Student: What is the target, and how does the starting nanobody sit on it?

Tutor: It is the bacterial molybdopterin synthase sulfur carrier subunit. All structures and effects here are computed by comparing predicted interfaces, not measured.

Student: Here is the target: MFNVTVEYFASLREQSGVDQEQVQVRARNYLELYRELQSKHGFDLDAAHVQVAVNDEFTLMSHPVQEGVRVVFIPPIAGG

And the starting binder, numbered sequentially: QVQLVESGGGLVQAGGSLRLSCAASRSDIYVLRMGWYRQAPGKQRELVADITRRGKINYADSVKGRFTIARDNAKNTAYLQMNSLKPEDTAVYYCNANLIDDYARELWGQGTQVTVSS

Co-folded model of the target and the binder:
């Protein structure tokens, strides 16, 4: 179990209805984390189109989740 | 495409001040980090200052106390206030950003000359 803070940007913020949340998760990596939160909030966007930043660094979705990190999921730009 | 639009710079006497600005050409993208590097003739490019979206700041030791970096996240714009300028601050200053447009990437501005005369 990991305690993490998840921040949402753009359409993901709109779909979740929150700017950020504290969650306790068993996800092993950020791909699994995204999919868990996608199921919780009903995000339309496939993980393949979402970037992740962890503690102010761009991070691969395959990287292991660590306790206490701040995670930002960032969708691609609209219309662009 | 996203571009970094730089402004400021120029010629100034020692002890003077200049303010550099750098704006991403779109405000609807996530800009993780913005900052400046500088390169003087015959020297390697070096970090001057950067700032993250959440406000974490780094300064090169040579500019601490003289330079101040800030950013406006709503405009994806960073500002570098350069005070107490010295001849050794003479360099081309390059805006640098880590951002997401279609994918995560690093982007560089074309550079702004800063010349500090004795």
């Amino acid at each position: 179990m990991f305690n993490v803070t998840v921040e949402y940007f753009a359409s993901l913020r709109e779909q979740s209805g929150v700017d950020q949340e504290q969650v306790q998760v068993r996800a092993r990596n950020y791909l699994e984390l995204y999919r868990e939160l996608q199921s919780k909030h009903g995000f339309d966007l496939d993980a393949a189109h979402v970037q992740v930043a962890v503690n102010d660094e761009f991070t691969l979705m395959s990287h292991p989740v660590q306790e206490g990190v701040r995670v930002v999921f960032i969708p691609p730009i609209a219309g662009g | 495409q996203v571009q970094l639009v730089e402004s400021g710079g120029g010629l100034v006497q020692a002890g003077g001040s200049l303010r550099l600005s750098c704006a991403a050409s779109r405000s609807d993208i996530y800009v993780l980090r913005m900052g400046w590097y500088r390169q003087a003739p015959g020297k390697q490019r070096e970090l001057v200052a950067d700032i993250t979206r959440r406000g974490k700041i780094n300064y090169a030791d040579s500019v601490k106390g003289r330079f101040t970096i800030a950013r406006d996240n709503a405009k994806n714009t960073a500002y570098l206030q350069m005070n107490s300028l010295k001849p050794e601050d003479t360099a081309v200053y390059y805006c640098n950003a880590n951002l997401i447009d279609d994918y995560a990437r690093e982007l560089w501005g074309q550079g702004t000359q800063v010349t500090v005369s004795s």

Tutor: In the binder's CDR1, Tyr30 covers target Phe9, Val72 and Ile74, while Leu32 lies against target Asp56, Glu57 and Phe58. From CDR2, Thr52 meets target Asp56, and Arg54 forms a salt bridge with target Glu7, near the like-charged Arg70. From CDR3, Asn98, Ile100 and Ala104 gather around target Phe58.

Student: What do the binder mutations R26W and I29T do?

Tutor: In CDR1, Arg26 grazes target Ile77 and Ala78, and Ile29 rests on Ile77. Predicted binding is greatly reduced. No reliable pose emerges, so the cause is unclear.

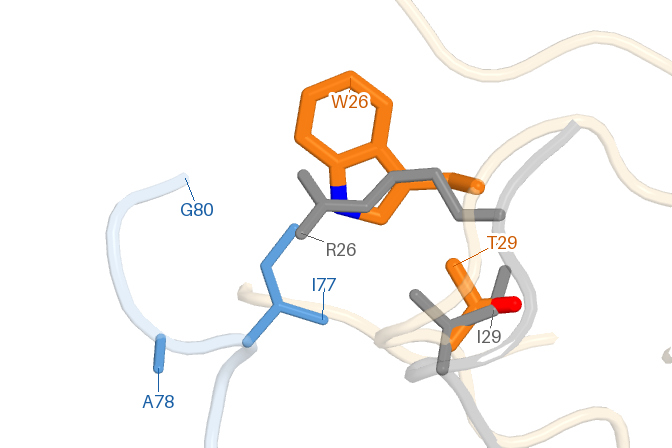
R26W and I29T overlaid on the earlier pose near target Ile77, Ala78 and Gly80, with old side chains gray, new ones orange and target residues blue. The close-ups each come from a single predicted structure, whose polar contacts are dashed; the text counts only contacts that most of the models share.

Student: And L32T with L99N?

Tutor: Leu32 spans target residues 56 to 58; Leu99 in CDR3 just brushes Phe58. The pair is predicted to be very harmful, leaving the placement uncertain. Losing hydrophobic cover near that ring may matter.

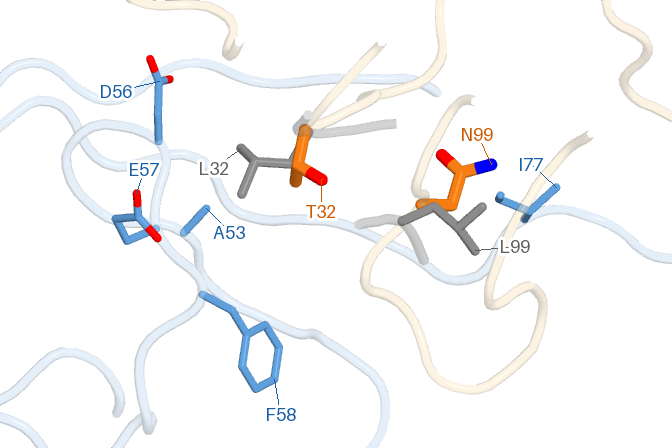
L32T and L99N near target Asp56, Glu57 and Phe58.

Student: What about L32V alone?

Tutor: This trims the same leucine. Predicted binding is sharply reduced, with no dependable pose. Valine is still hydrophobic, so leucine's reach or shape probably counts.

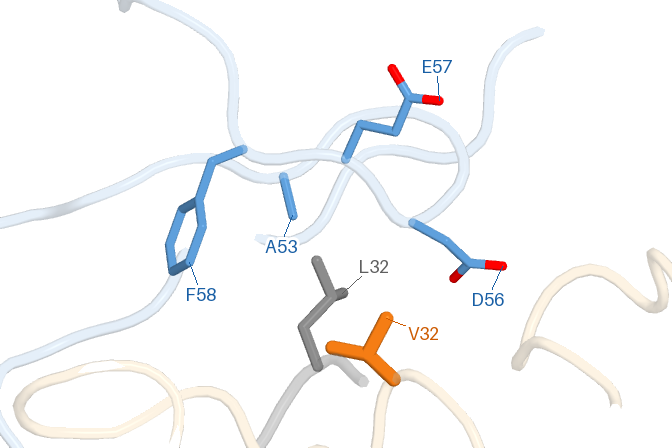
L32V beside target Asp56, Glu57 and Phe58.

Student: And Y103D?

Tutor: Tyr103 in CDR3 has no lasting target contact. The mutation is predicted to be helpful and enters the parent sequence. Asp103 only skims target Gln51, but binder Asp101 now meets target Ile77, while Ile29 loses Ile77 and Leu32 loses Glu57. The benefit may come from the loop resettling.

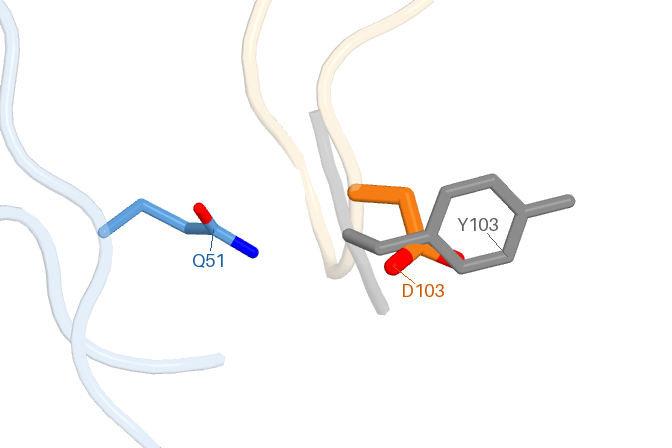
Y103D near target Gln51.

Student: How about D28W, I100E and A104P?

Tutor: Asp28 in CDR1 grazes target Phe9 and Ile77. Ile100 contacts target Gln51, Phe58 and Ile74, and Ala104 also meets Phe58. Together they are predicted to be very harmful, and no clear pose remains. Charge on that largely hydrophobic patch is one suspect.

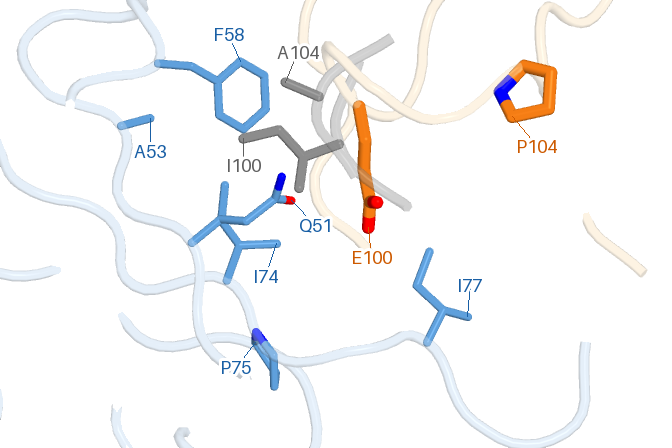
I100E and A104P near target Gln51, Phe58 and Ile74.

Student: D28Q with T52I?

Tutor: Asp28 is peripheral, while Thr52 hydrogen-bonds to target Asp56. Predicted binding is reduced. The pose shifts: Gln28 bonds to target Arg13 and the Ala10 backbone, Ile52 loses contact, and Ala104 leaves Phe58. The new bonds apparently do not compensate.

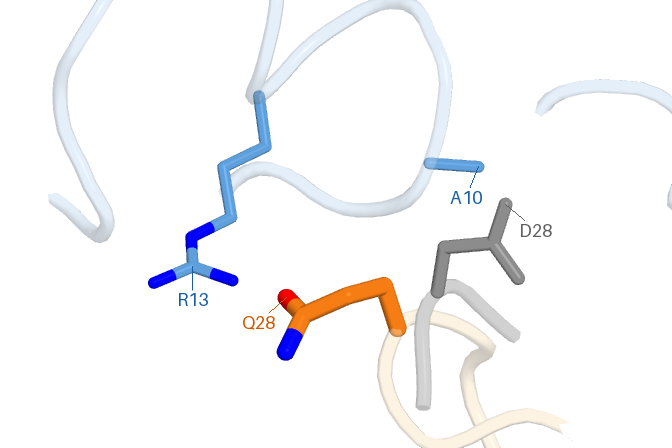
D28Q near target Ala10 and Arg13, with the old binder overlaid on the new pose.

Student: What of I57T, D101G and D102E?

Tutor: Binder Ile57 in CDR2 makes no lasting contact. Asp101 rests on target Ile77, and Asp102 bonds to its backbone. This variant is predicted to be harmful. Glu102 touches Ile77 without that bond, Gly101's backbone bonds to target Gln51, and Ala104 leaves Phe58. Glycine may loosen CDR3.

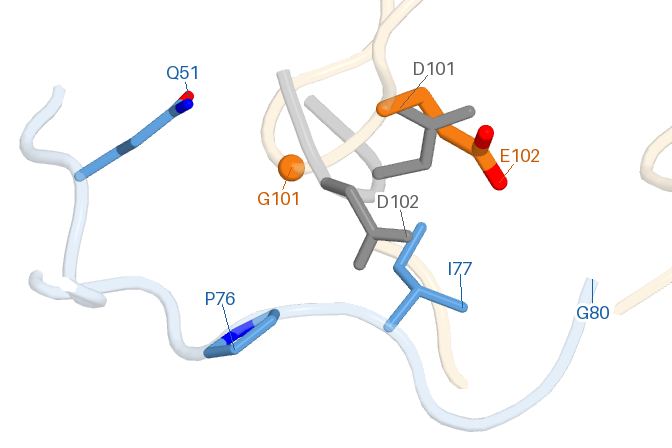
D101G and D102E near target Gln51 and Ile77.

Student: And R26L, T52N and R53K?

Tutor: In this parent sequence, Arg26 bonds to target Ala78's backbone, Thr52 bonds to Asp56, and binder Arg53 skims target Glu7 and Asp56. Predicted binding is severely reduced, with the pose unresolved. Leucine cannot make Arg26's bond, though any of the three could be responsible.

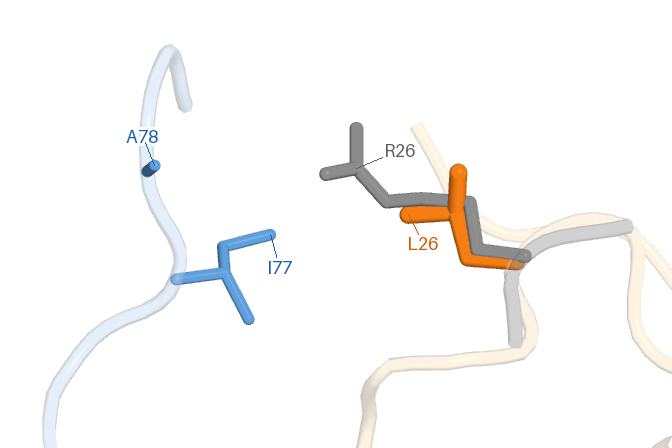
R26L overlaid on the earlier pose near target Ile77 and Ala78.

Student: What does R54K do by itself?

Tutor: Arg54 now lies against target Asp56 and Arg70. The swap is predicted to be very harmful, with no trustworthy pose. Keeping the charge is evidently insufficient; lysine's more concentrated charge may sit badly beside Arg70.

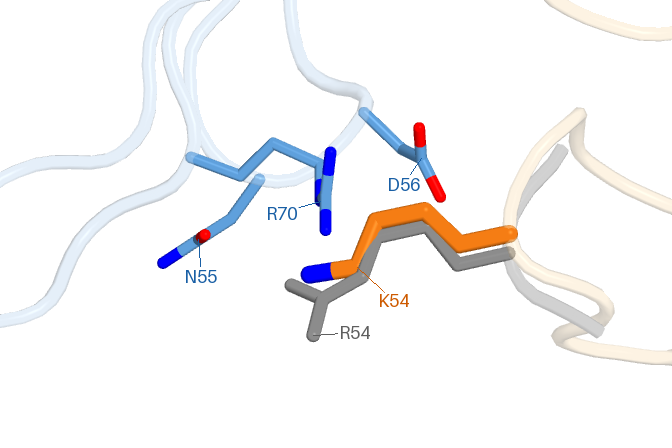
R54K beside target Asp56 and Arg70.

Student: And T52V, R54S and D102Q?

Tutor: Thr52 and Arg54 both meet target Asp56, and Asp102 bonds to Ile77's backbone. Predicted binding is essentially unchanged, and the parent sequence stays. Val52 still touches Asp56, Ser54 bonds to it, and Gln102's backbone bonds to target Gln51. Serine may replace the bond threonine made.

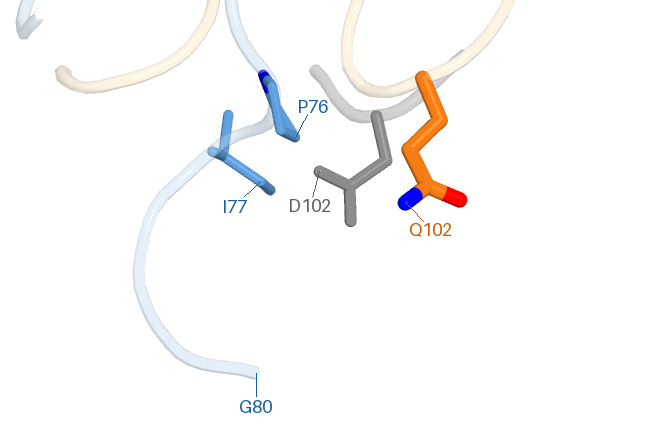
D102Q near target Pro76, Ile77 and Gly80.

Student: How about I29V with R54H?

Tutor: Ile29 grazes target Phe9 and Ile77; Arg54 contacts Asp56 and Arg70. Predicted binding is improved, and both join the parent sequence. Val29 stays peripheral, while His54 hydrogen-bonds to target Glu7 and Asp56 and still touches Arg70. A mostly neutral ring plausibly suits these mixed charges, although neither mutation appears alone.

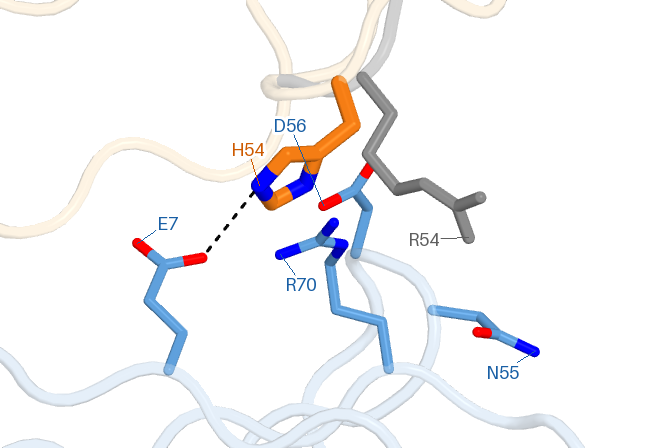
R54H among target Glu7, Asp56 and Arg70.

Student: D28L, R53T and I100P?

Tutor: Asp28 remains peripheral, binder Arg53 now forms a salt bridge with target Glu7, and Ile100 covers Gln51, Phe58 and Ile74. The set is predicted to be very harmful, giving no credible pose. Losing the bridge or distorting CDR3 could explain it.

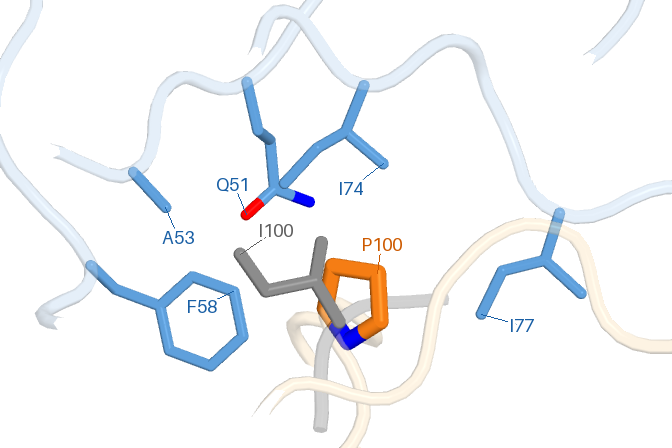
I100P near target Gln51, Phe58 and Ile74.

Student: What about V31I, D101L and A104L?

Tutor: Val31 in CDR1 has no lasting contact, Asp101 meets target Ile77, and Ala104 meets Phe58. Predicted binding is greatly improved, so all three enter the parent sequence. Leu101 rests on Ile77, probably a better match than a charged group. Ile31 and Leu104 make no lasting contact, but binder Arg105 now bonds to target Gln51 and lies on Phe58, which Leu32 leaves. The credit cannot be divided.

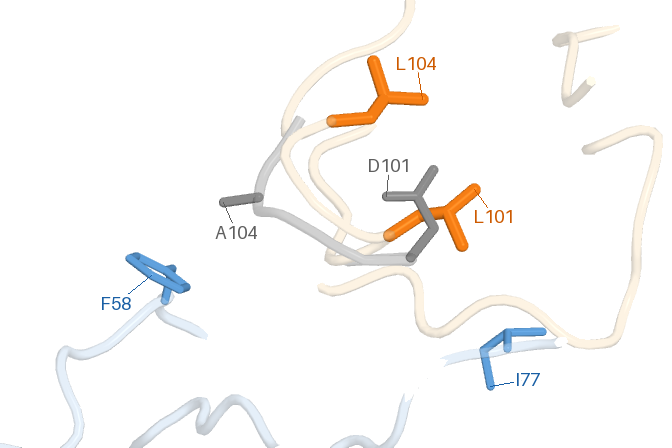
D101L and A104L near target Phe58 and Ile77.

Student: And D28L, L32F and T52W?

Tutor: Asp28 skims target Phe9, Ile77 and Ala78, Leu32 contacts Asp56 and Glu57, and Thr52 bonds to Asp56. The prediction is that these are very harmful. The pose becomes uncertain, perhaps because two large rings crowd Asp56.

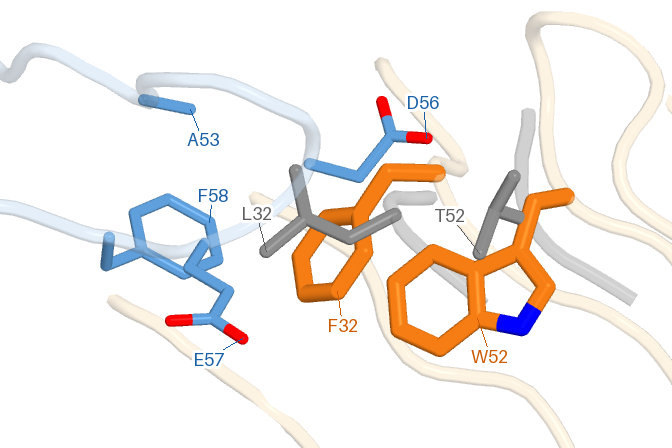
L32F and T52W near target Asp56, Glu57 and Phe58.

Student: L32G, H54S and R105G?

Tutor: Leu32 contacts target Asp56 and Glu57, His54 bonds to Glu7 and Asp56, and Arg105 holds Gln51 and Phe58. Predicted binding is drastically reduced, with no settled placement. Ser54 was tolerated in another combination, so the glycines are likelier culprits.

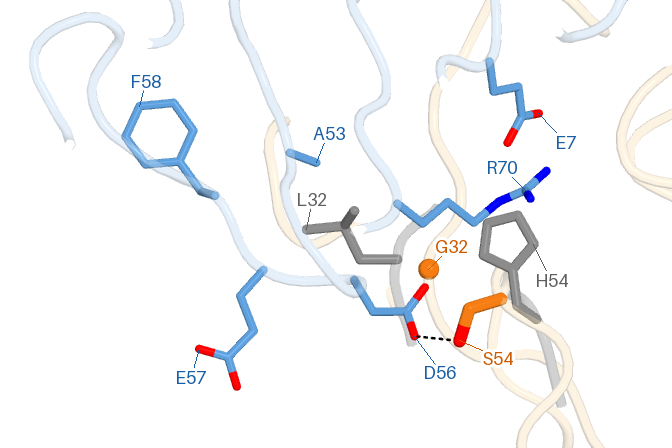
L32G and H54S near target Glu7, Asp56, Glu57 and Arg70.

Student: And L32F, H54F and L99A?

Tutor: Leu32 and His54 both meet target Asp56, while Leu99 has no lasting contact. This variant is predicted to be very harmful, lacking a reliable pose. Phenylalanine cannot make histidine's hydrogen bonds, and may also fit poorly at 32.

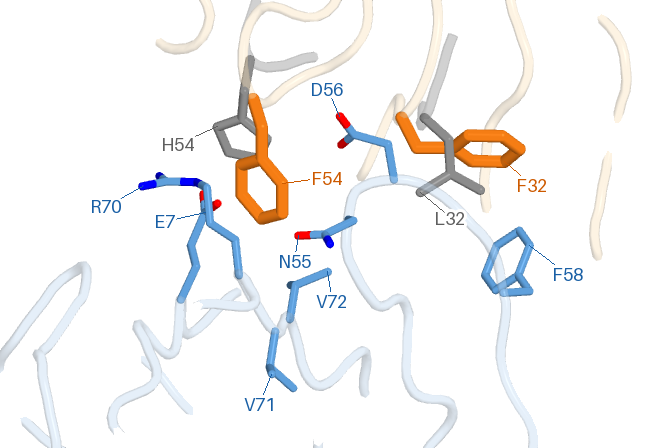
L32F and H54F near target Glu7, Asp56, Phe58 and Arg70.

Student: Which design comes out best?

Tutor: The one carrying I29V, V31I, R54H, D101L, Y103D and A104L. Its interface is confidently modelled, and predicted binding is greatly improved over the start.

Its sequence is: QVQLVESGGGLVQAGGSLRLSCAASRSDVYILRMGWYRQAPGKQRELVADITRHGKINYADSVKGRFTIARDNAKNTAYLQMNSLKPEDTAVYYCNANLILDDLRELWGQGTQVTVSS

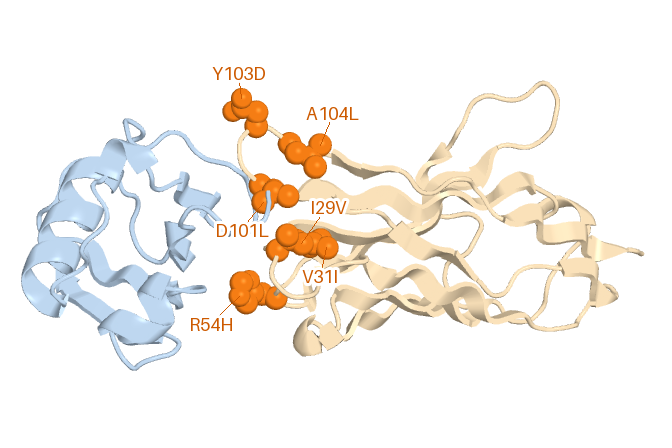
The final complex, with target pale blue, binder pale orange and side chains differing from the start as orange spheres.

Student: So what does this target want?

Tutor: The predictions favor hydrophobic cover from binder Tyr30 on target Phe9, Val72 and Ile74, Ile100 on Phe58 and Ile74, and Leu101 on Ile77. Target Glu7 and Asp56 suit polar partners: binder Thr52, Arg53 and His54. Binder Arg26 bonds to the backbone of the target's tail, while Arg105 and Asp102's backbone hold target Gln51.

On the binder, they favor keeping Leu32, since every variant replacing it fares much worse, and avoiding lysine at 54. Charge or proline at 100 and bulky rings near target Asp56 also look unfavorable, though that evidence comes only from combined mutations.